# Shaping a helical minibinder against an Orientia protein

The target is a DnaA N-terminal domain-containing protein from Orientia tsutsugamushi, or possibly one domain of it: MRYELCIATILNSYKLYHLMNQNKLLIAQRSIKKVVQQQISDEDYLSELSKELGSNSILFKVRKYILQHYKYEQVIDKIWFSELENVNEDNVNKKIFIKALTSFEDSYIKSNYKPILEHAFEAQGFSFELVKFIAS

The starting design is a 67-residue minibinder: MSLEEKEAFLALLKFEKGLAEKRLENVLNSKDKSPDRKTEIKFIRAELKSLEKQIKETEREIKKEKQ

The predicted pose of the binder on its target:
Amino acid sequence: MRYELCIATILNSYKLYHLMNQNKLLIAQRSIKKVVQQQISDEDYLSELSKELGSNSILFKVRKYILQHYKYEQVIDKIWFSELENVNEDNVNKKIFIKALTSFEDSYIKSNYKPILEHAFEAQGFSFELVKFIAS
Amino acid sequence: MSLEEKEAFLALLKFEKGLAEKRLENVLNSKDKSPDRKTEIKFIRAELKSLEKQIKETEREIKKEKQ
């Protein structure tokens, strides 16, 4: 019950925040669907992510590390990390280029989650860079 | 941003601050003394500092619009 009220507040916040940008309404609606999904065990959550991303995916390993080792909530992963895209892997320099779905998510992640992401990628043997959001 | 959008953003920031505060409380009450504990605390406090700064900034913007 308390989570449902908090989720509704977050969804309203997303919708209102992106009201001026019609393309971002689709992002808010997509985030709503992901957050309204049933609360499940971390093991089941990670199992579904593994099927989606592949168990050898560096992004999967990073998201798993943040959830399990640093005990971040599934809702944080769903809202901020689930739409991150691996754009390029430079295996010679052990660097991964990651793109957020929107400029809003890019800015928020840089402000609030960059240190934990850097640490989690480092734990997988990689540095990462959030590529510049160029358009749309 | 409109006043409504700023208030929605403020609600999001406060929600995430609450989550980070719960994580900090949990690790501080833990009996784990490893170096990983210190690193975990460092990341949570950095997150809280950023959220608190953004909350204060957003609250000031809302206050100006309500004058």

The site is mostly helical and rich in aromatic residues. Binder helix 1 lies across the target's I76, W80, F104 and Y108 and reaches the loop carrying Y72 and E73. Helix 2 faces target Y70, N112, P115, I116 and H119.

All structures and outcomes here are computed, and none is measured. Each mutant is built from, and compared with, the best design so far, called the baseline.

## Helix 1 and the aromatic surface

L12F likely disfavors complex formation. Binder L12 rests against target W80, and with phenylalanine there the binder cannot be placed reliably. The rigid ring may be too bulky for a space that suits leucine.

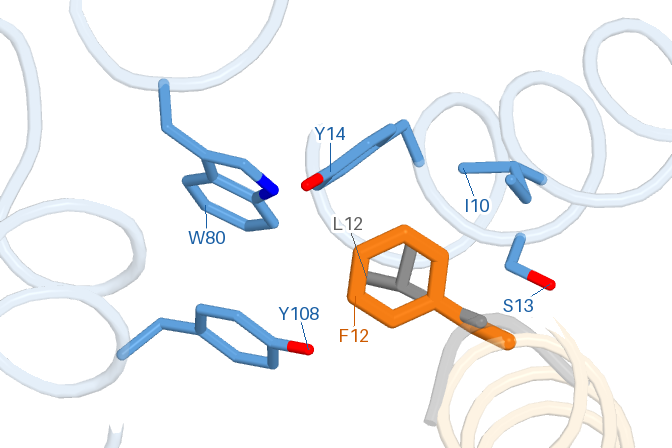
L12F near target W80 and Y108, with the old side chain gray, the new one orange and target residues blue. These views use one predicted model apiece and draw its polar contacts as dashes; the discussion ignores those that don't recur across predictions.

In the F9Y/R23S mutant, predicted recognition of the target is far poorer. Binder F9 ordinarily sits against target F104 and Y108, while R23 lies along target Y72 and forms a salt bridge with E73. The mutant has no dependable pose. Burying a hydroxyl or removing the charge pair could each be responsible.

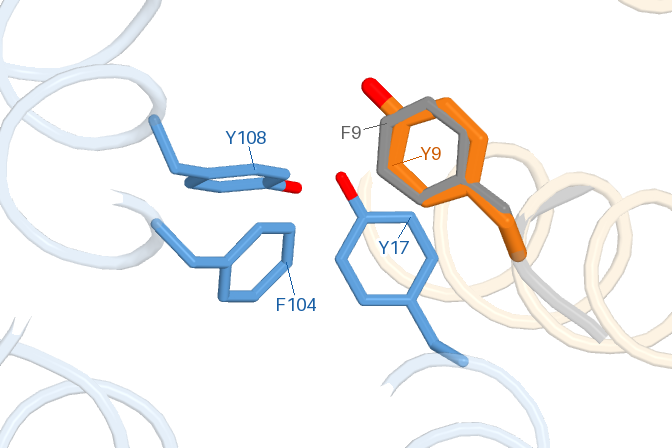
F9Y laid onto the earlier pose, near target F104 and Y108.

In the presence of F15Y, modelled binding appears unaffected. Binder F15 contacts target C6 and I10, whereas the tyrosine only grazes V75. The pose shifts and binder E47 gains packing against target Y72, perhaps compensating. The starting design remains the baseline.

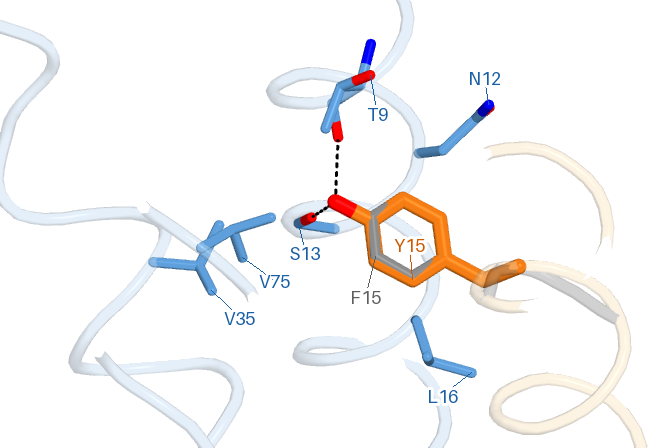
F15Y with the old binder laid onto the new pose, near target S13, V35 and V75.

## Helix 2 opposite target Y70 and N112

As for E40Q/S50A, the binder is predicted to end up binding better. Binder Q40 keeps the contact with target Y70 and adds a hydrogen bond to the H69 backbone, plausibly because an amide can donate where a carboxylate cannot. Binder A50 gives up serine's hydrogen bonds to target N112 and the S111 backbone, and the pose shifts. Neither substitution can be credited alone, and both enter the baseline.

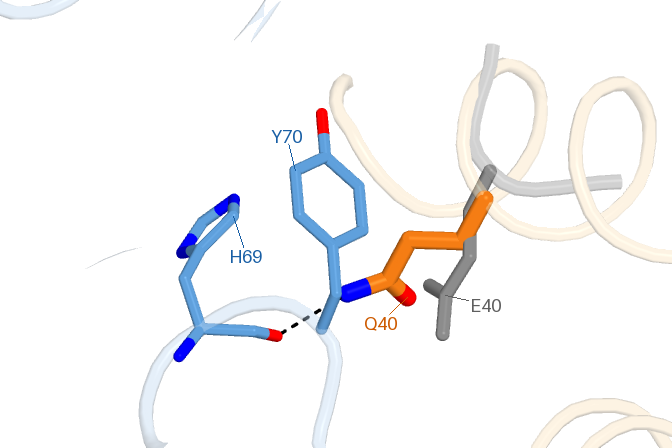
E40Q beside target H69 and Y70.

## The middle of helix 1

On this new baseline, F15Y likely leaves complex formation unaffected. The ring trades target V75 for I7, apparently one hydrophobic contact for a comparable one, and F15 stays.

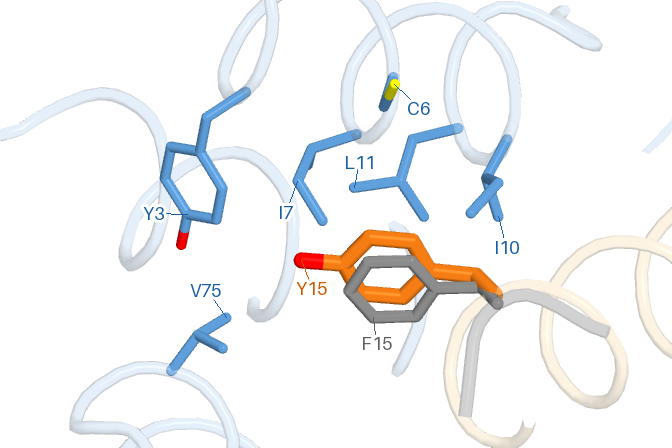
F15Y among target Y3, I7, I10 and V75.

In the A11Y/R23M mutant, computed recognition is far poorer. Binder A11 only brushes target I10, and tyrosine may not fit there. Methionine keeps much of binder R23's length but cannot form its salt bridge with target E73. No reliable pose emerges, and either change could be the cause.

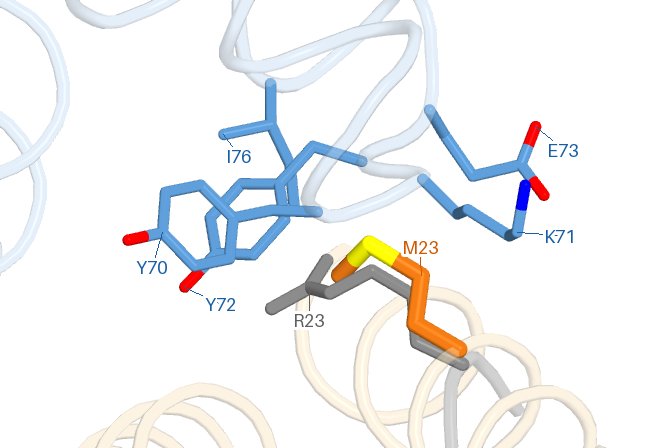
R23M beside target Y72, E73 and I76.

With E16Y present, predicted binding appears diminished. Binder E16 nestles against target I76, W80 and Y108 and hydrogen-bonds to W80, Y108 and Y113. Tyrosine preserves the packing but bonds only to W80. The pose also shifts, taking binder T39 off target H119. These aromatic residues carry hydrogen-bond donors, which a carboxylate seems to satisfy better than another ring does.

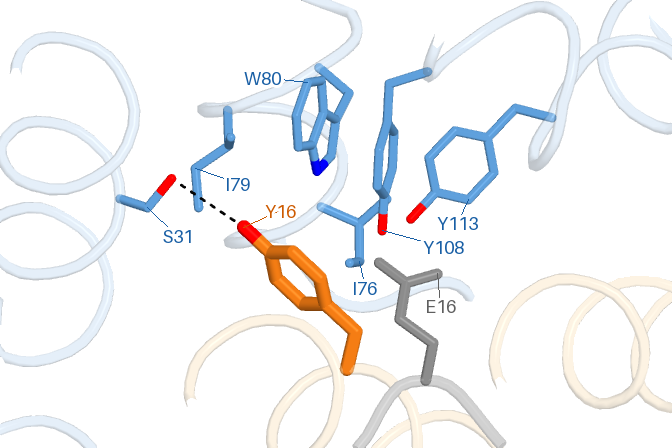
E16Y among target I76, W80, Y108 and Y113.

## Helix 2 opposite target H119

As for F43T, the modelled binder ends up binding better. Binder F43 spreads across target Y70, P115, I116 and H119. Threonine lets go of Y70, keeps the rest and hydrogen-bonds to H119. Its combination of methyl and hydroxyl probably suits a patch where nonpolar residues adjoin a histidine. T43 joins the baseline.

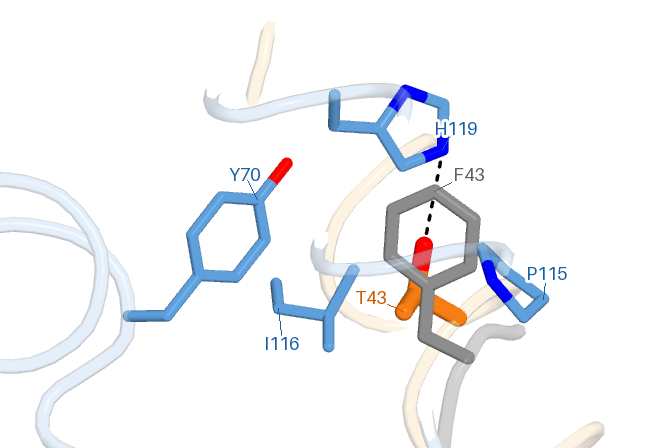
F43T against target Y70, P115, I116 and H119.

## Polar contacts and the rim

R23L/Q54E likely disfavors complex formation strongly. Leucine cannot maintain binder R23's salt bridge with target E73, and glutamate lacks the amide donor that binder Q54 may use in bonding to target N112. No trustworthy pose results. Every mutant so far that replaces R23 fares much worse, although each carries a second substitution.

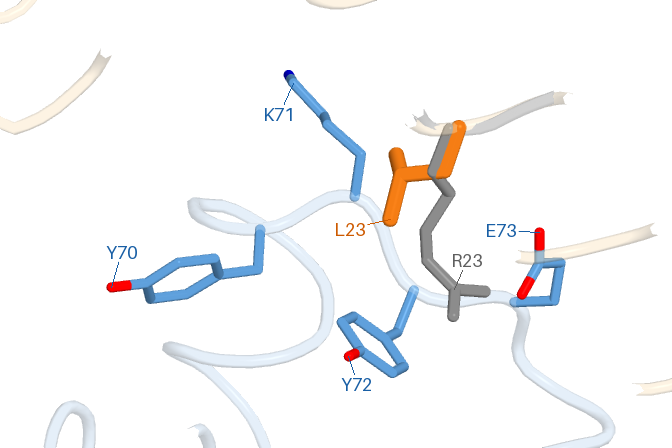
R23L laid onto the earlier pose, near target Y72 and E73.

When F15Y is made alongside the retained T43, predicted recognition is intact. Phenylalanine here just skims target I7 and V75, and tyrosine skims V75, so there seems little to gain or lose. The baseline is unchanged.

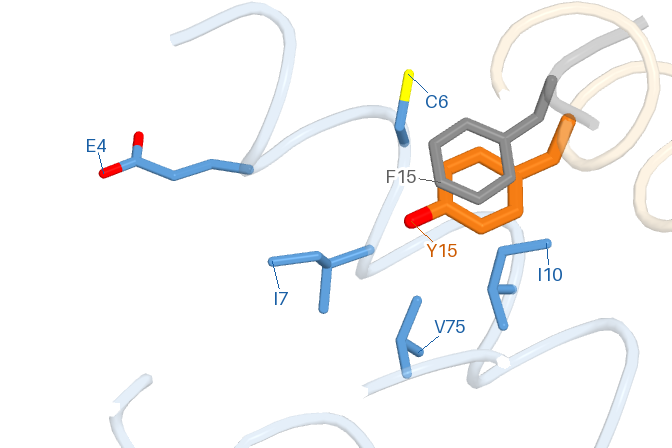
F15Y near target I7, I10 and V75.

## The starts of the helices

In the presence of E4P, computed binding appears diminished. Neither residue at binder position 4 holds a lasting target contact. Elsewhere, binder F15 gains packing with target Y3, while binder E47 loses its packing with target Y72. Proline restricts the backbone and removes a charge, so the effect may be indirect.

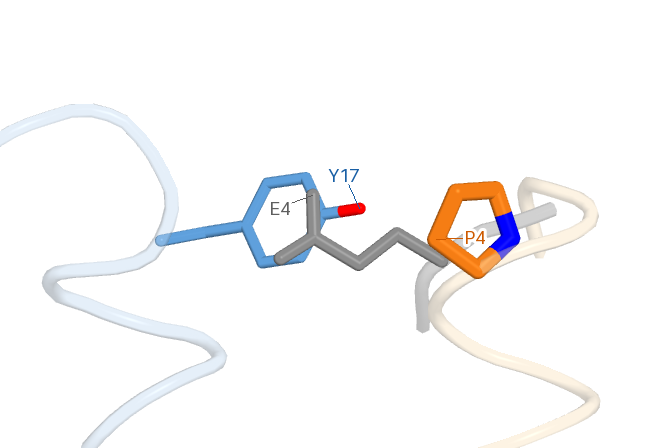
E4P near target Y17.

As for M1R, the binder is expected to end up binding worse. Position 1 precedes helix 1, and neither side chain consistently reaches the target. The contacts do not explain this result.

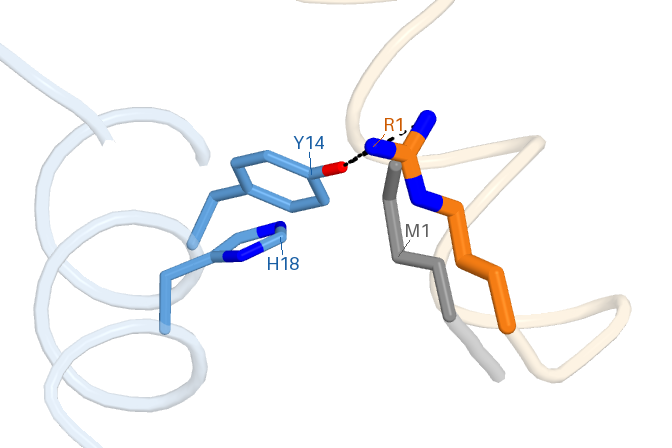
M1R near target Y14 and H18.

R37A likely favors complex formation. This helix 2 position makes no stable target contact before or after. The pose shifts and binder Q40 loses its bond to the target H69 backbone, so the contacts offer no clear reason for the gain. They do suggest that this bond is dispensable. A37 is carried forward.

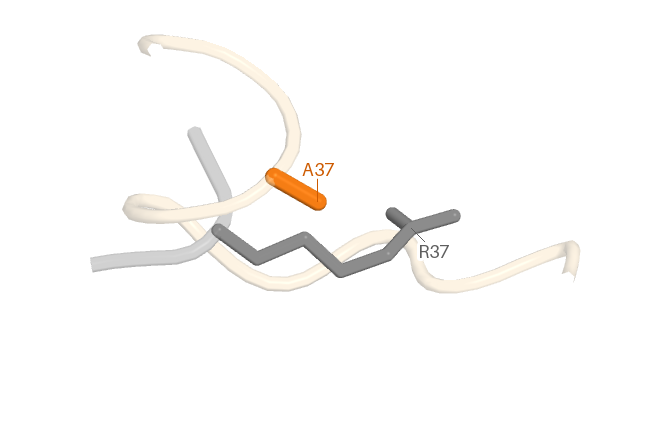
R37A, with no target residue close enough to be drawn.

## The surfaces around target V75 and N112

In the F15Y/L51K mutant, modelled recognition is about the same. Binder F15 now rests on target Y3 and V75, whereas tyrosine scarcely reaches V75. Binder L51 lightly touches target Y108 and N112, while lysine packs against N112 and hydrogen-bonds to it and Y113. The pose shifts, and binder T43 gains packing with target H119. Gains and losses may balance, and neither substitution is kept.

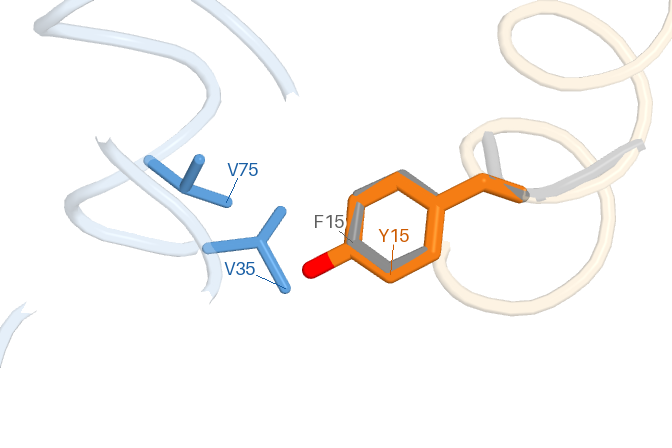
F15Y with the old binder laid onto the new pose, near target V35 and V75.

With F15Y alone, predicted binding appears unaffected. Tyrosine keeps target V75 but loses Y3, and in the shifted pose binder T43 again settles against target H119. The ring's changing partners suggest a loosely fitted position. F15 remains.

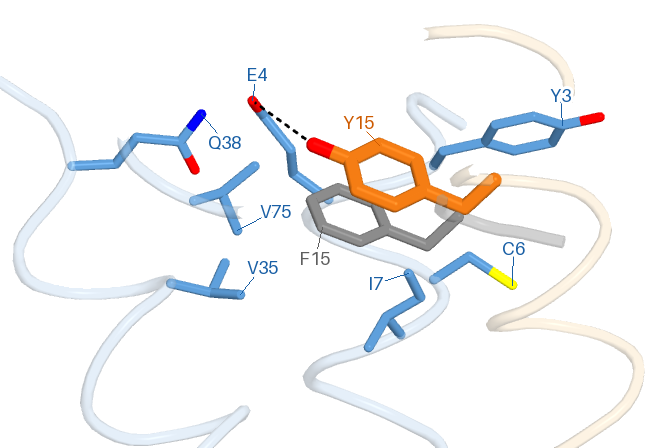
F15Y near target Y3, I7 and V75.

As for L51K/E61A, the binder is computed to bind about as well as before. Binder K51 again bonds to target N112 and Y113, position 61 has no persistent contact either way, and a shift brings binder L12 against target Y108. The new bonds may only repay the cost of stripping water from lysine. The baseline stands.

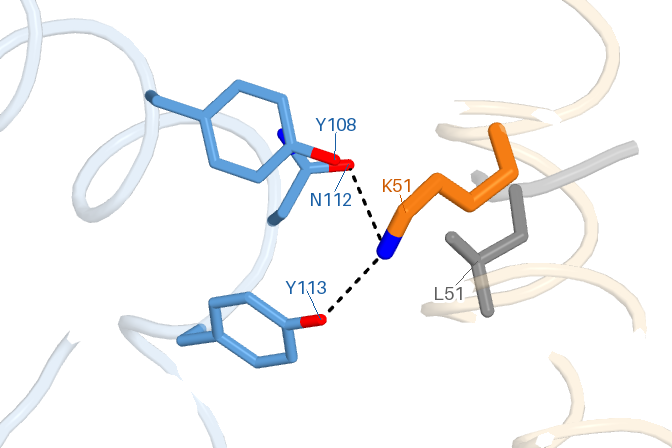
L51K beside target Y108, N112 and Y113.

Q54I likely disfavors complex formation by a wide margin. Isoleucine's side chain cannot reproduce binder Q54's hydrogen bond to target N112, and no credible pose is found. Because this substitution comes alone, it directly implicates position 54, probably through its amide. The earlier R23L/Q54E result therefore need not stem from R23 alone.

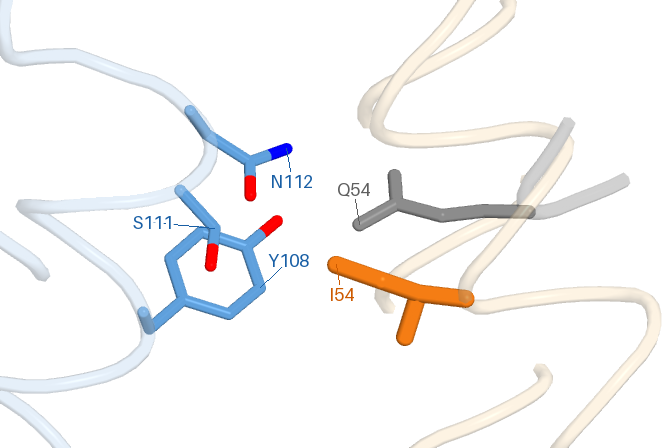
Q54I beside target Y108, S111 and N112.

## Contacts with the target's loops

In the E5L/E47L mutant, predicted recognition is far poorer. Binder E5 only brushes target K24, while L5 lies against target Y17. Binder E47 packs and hydrogen-bonds with target Y72, whereas L47 contacts N112 and Y113 instead. Binder T43 also loses its bond to target H119. Added nonpolar contact seems a poor exchange for these bonds, though the substitutions' effects cannot be separated.

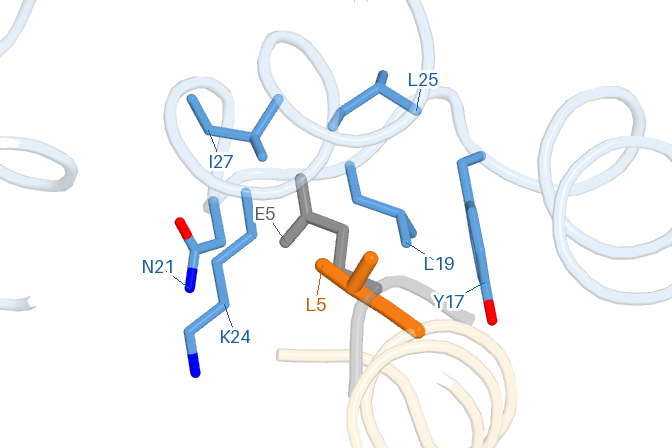
E5L near target Y17 and K24.

## The whole interface

The best design carries R37A/E40Q/F43T/S50A and is predicted to bind far better than the start: MSLEEKEAFLALLKFEKGLAEKRLENVLNSKDKSPDAKTQIKTIRAELKALEKQIKETEREIKKEKQ

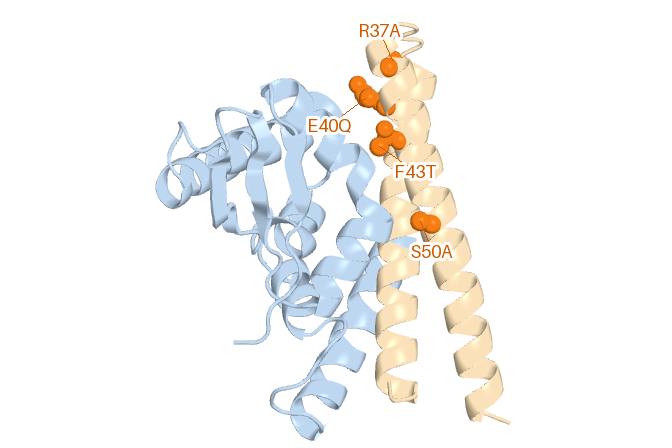
The final complex, with the target pale blue, the binder pale orange and side chains that differ from the start as orange spheres.

On binder helix 1, the predictions favor a carboxylate at position 16 to engage target W80, Y108 and Y113, and leucine over phenylalanine at 12. Binder F9, L13 and L19 supply the surrounding hydrophobic contact, though none is tested alone. Binder R23 opposite target E73 looks worth keeping, on the evidence of double mutants.

On helix 2, they favor polar partners: threonine at 43 for target H119, glutamine at 54 for target N112 and, less certainly, glutamate at 47 for target Y72. Binder Q40 and A50 are favored as a pair, and A37 without a clear contact explanation. Position 15 accepts phenylalanine or tyrosine, and lysine at 51 brings no evident gain.

The predictions argue against aromatic rings at binder positions 12 and 16, proline at 4 and arginine at 1. Above all, they disfavor designs that put nonpolar side chains in place of the polar partners of target Y72, E73 and N112.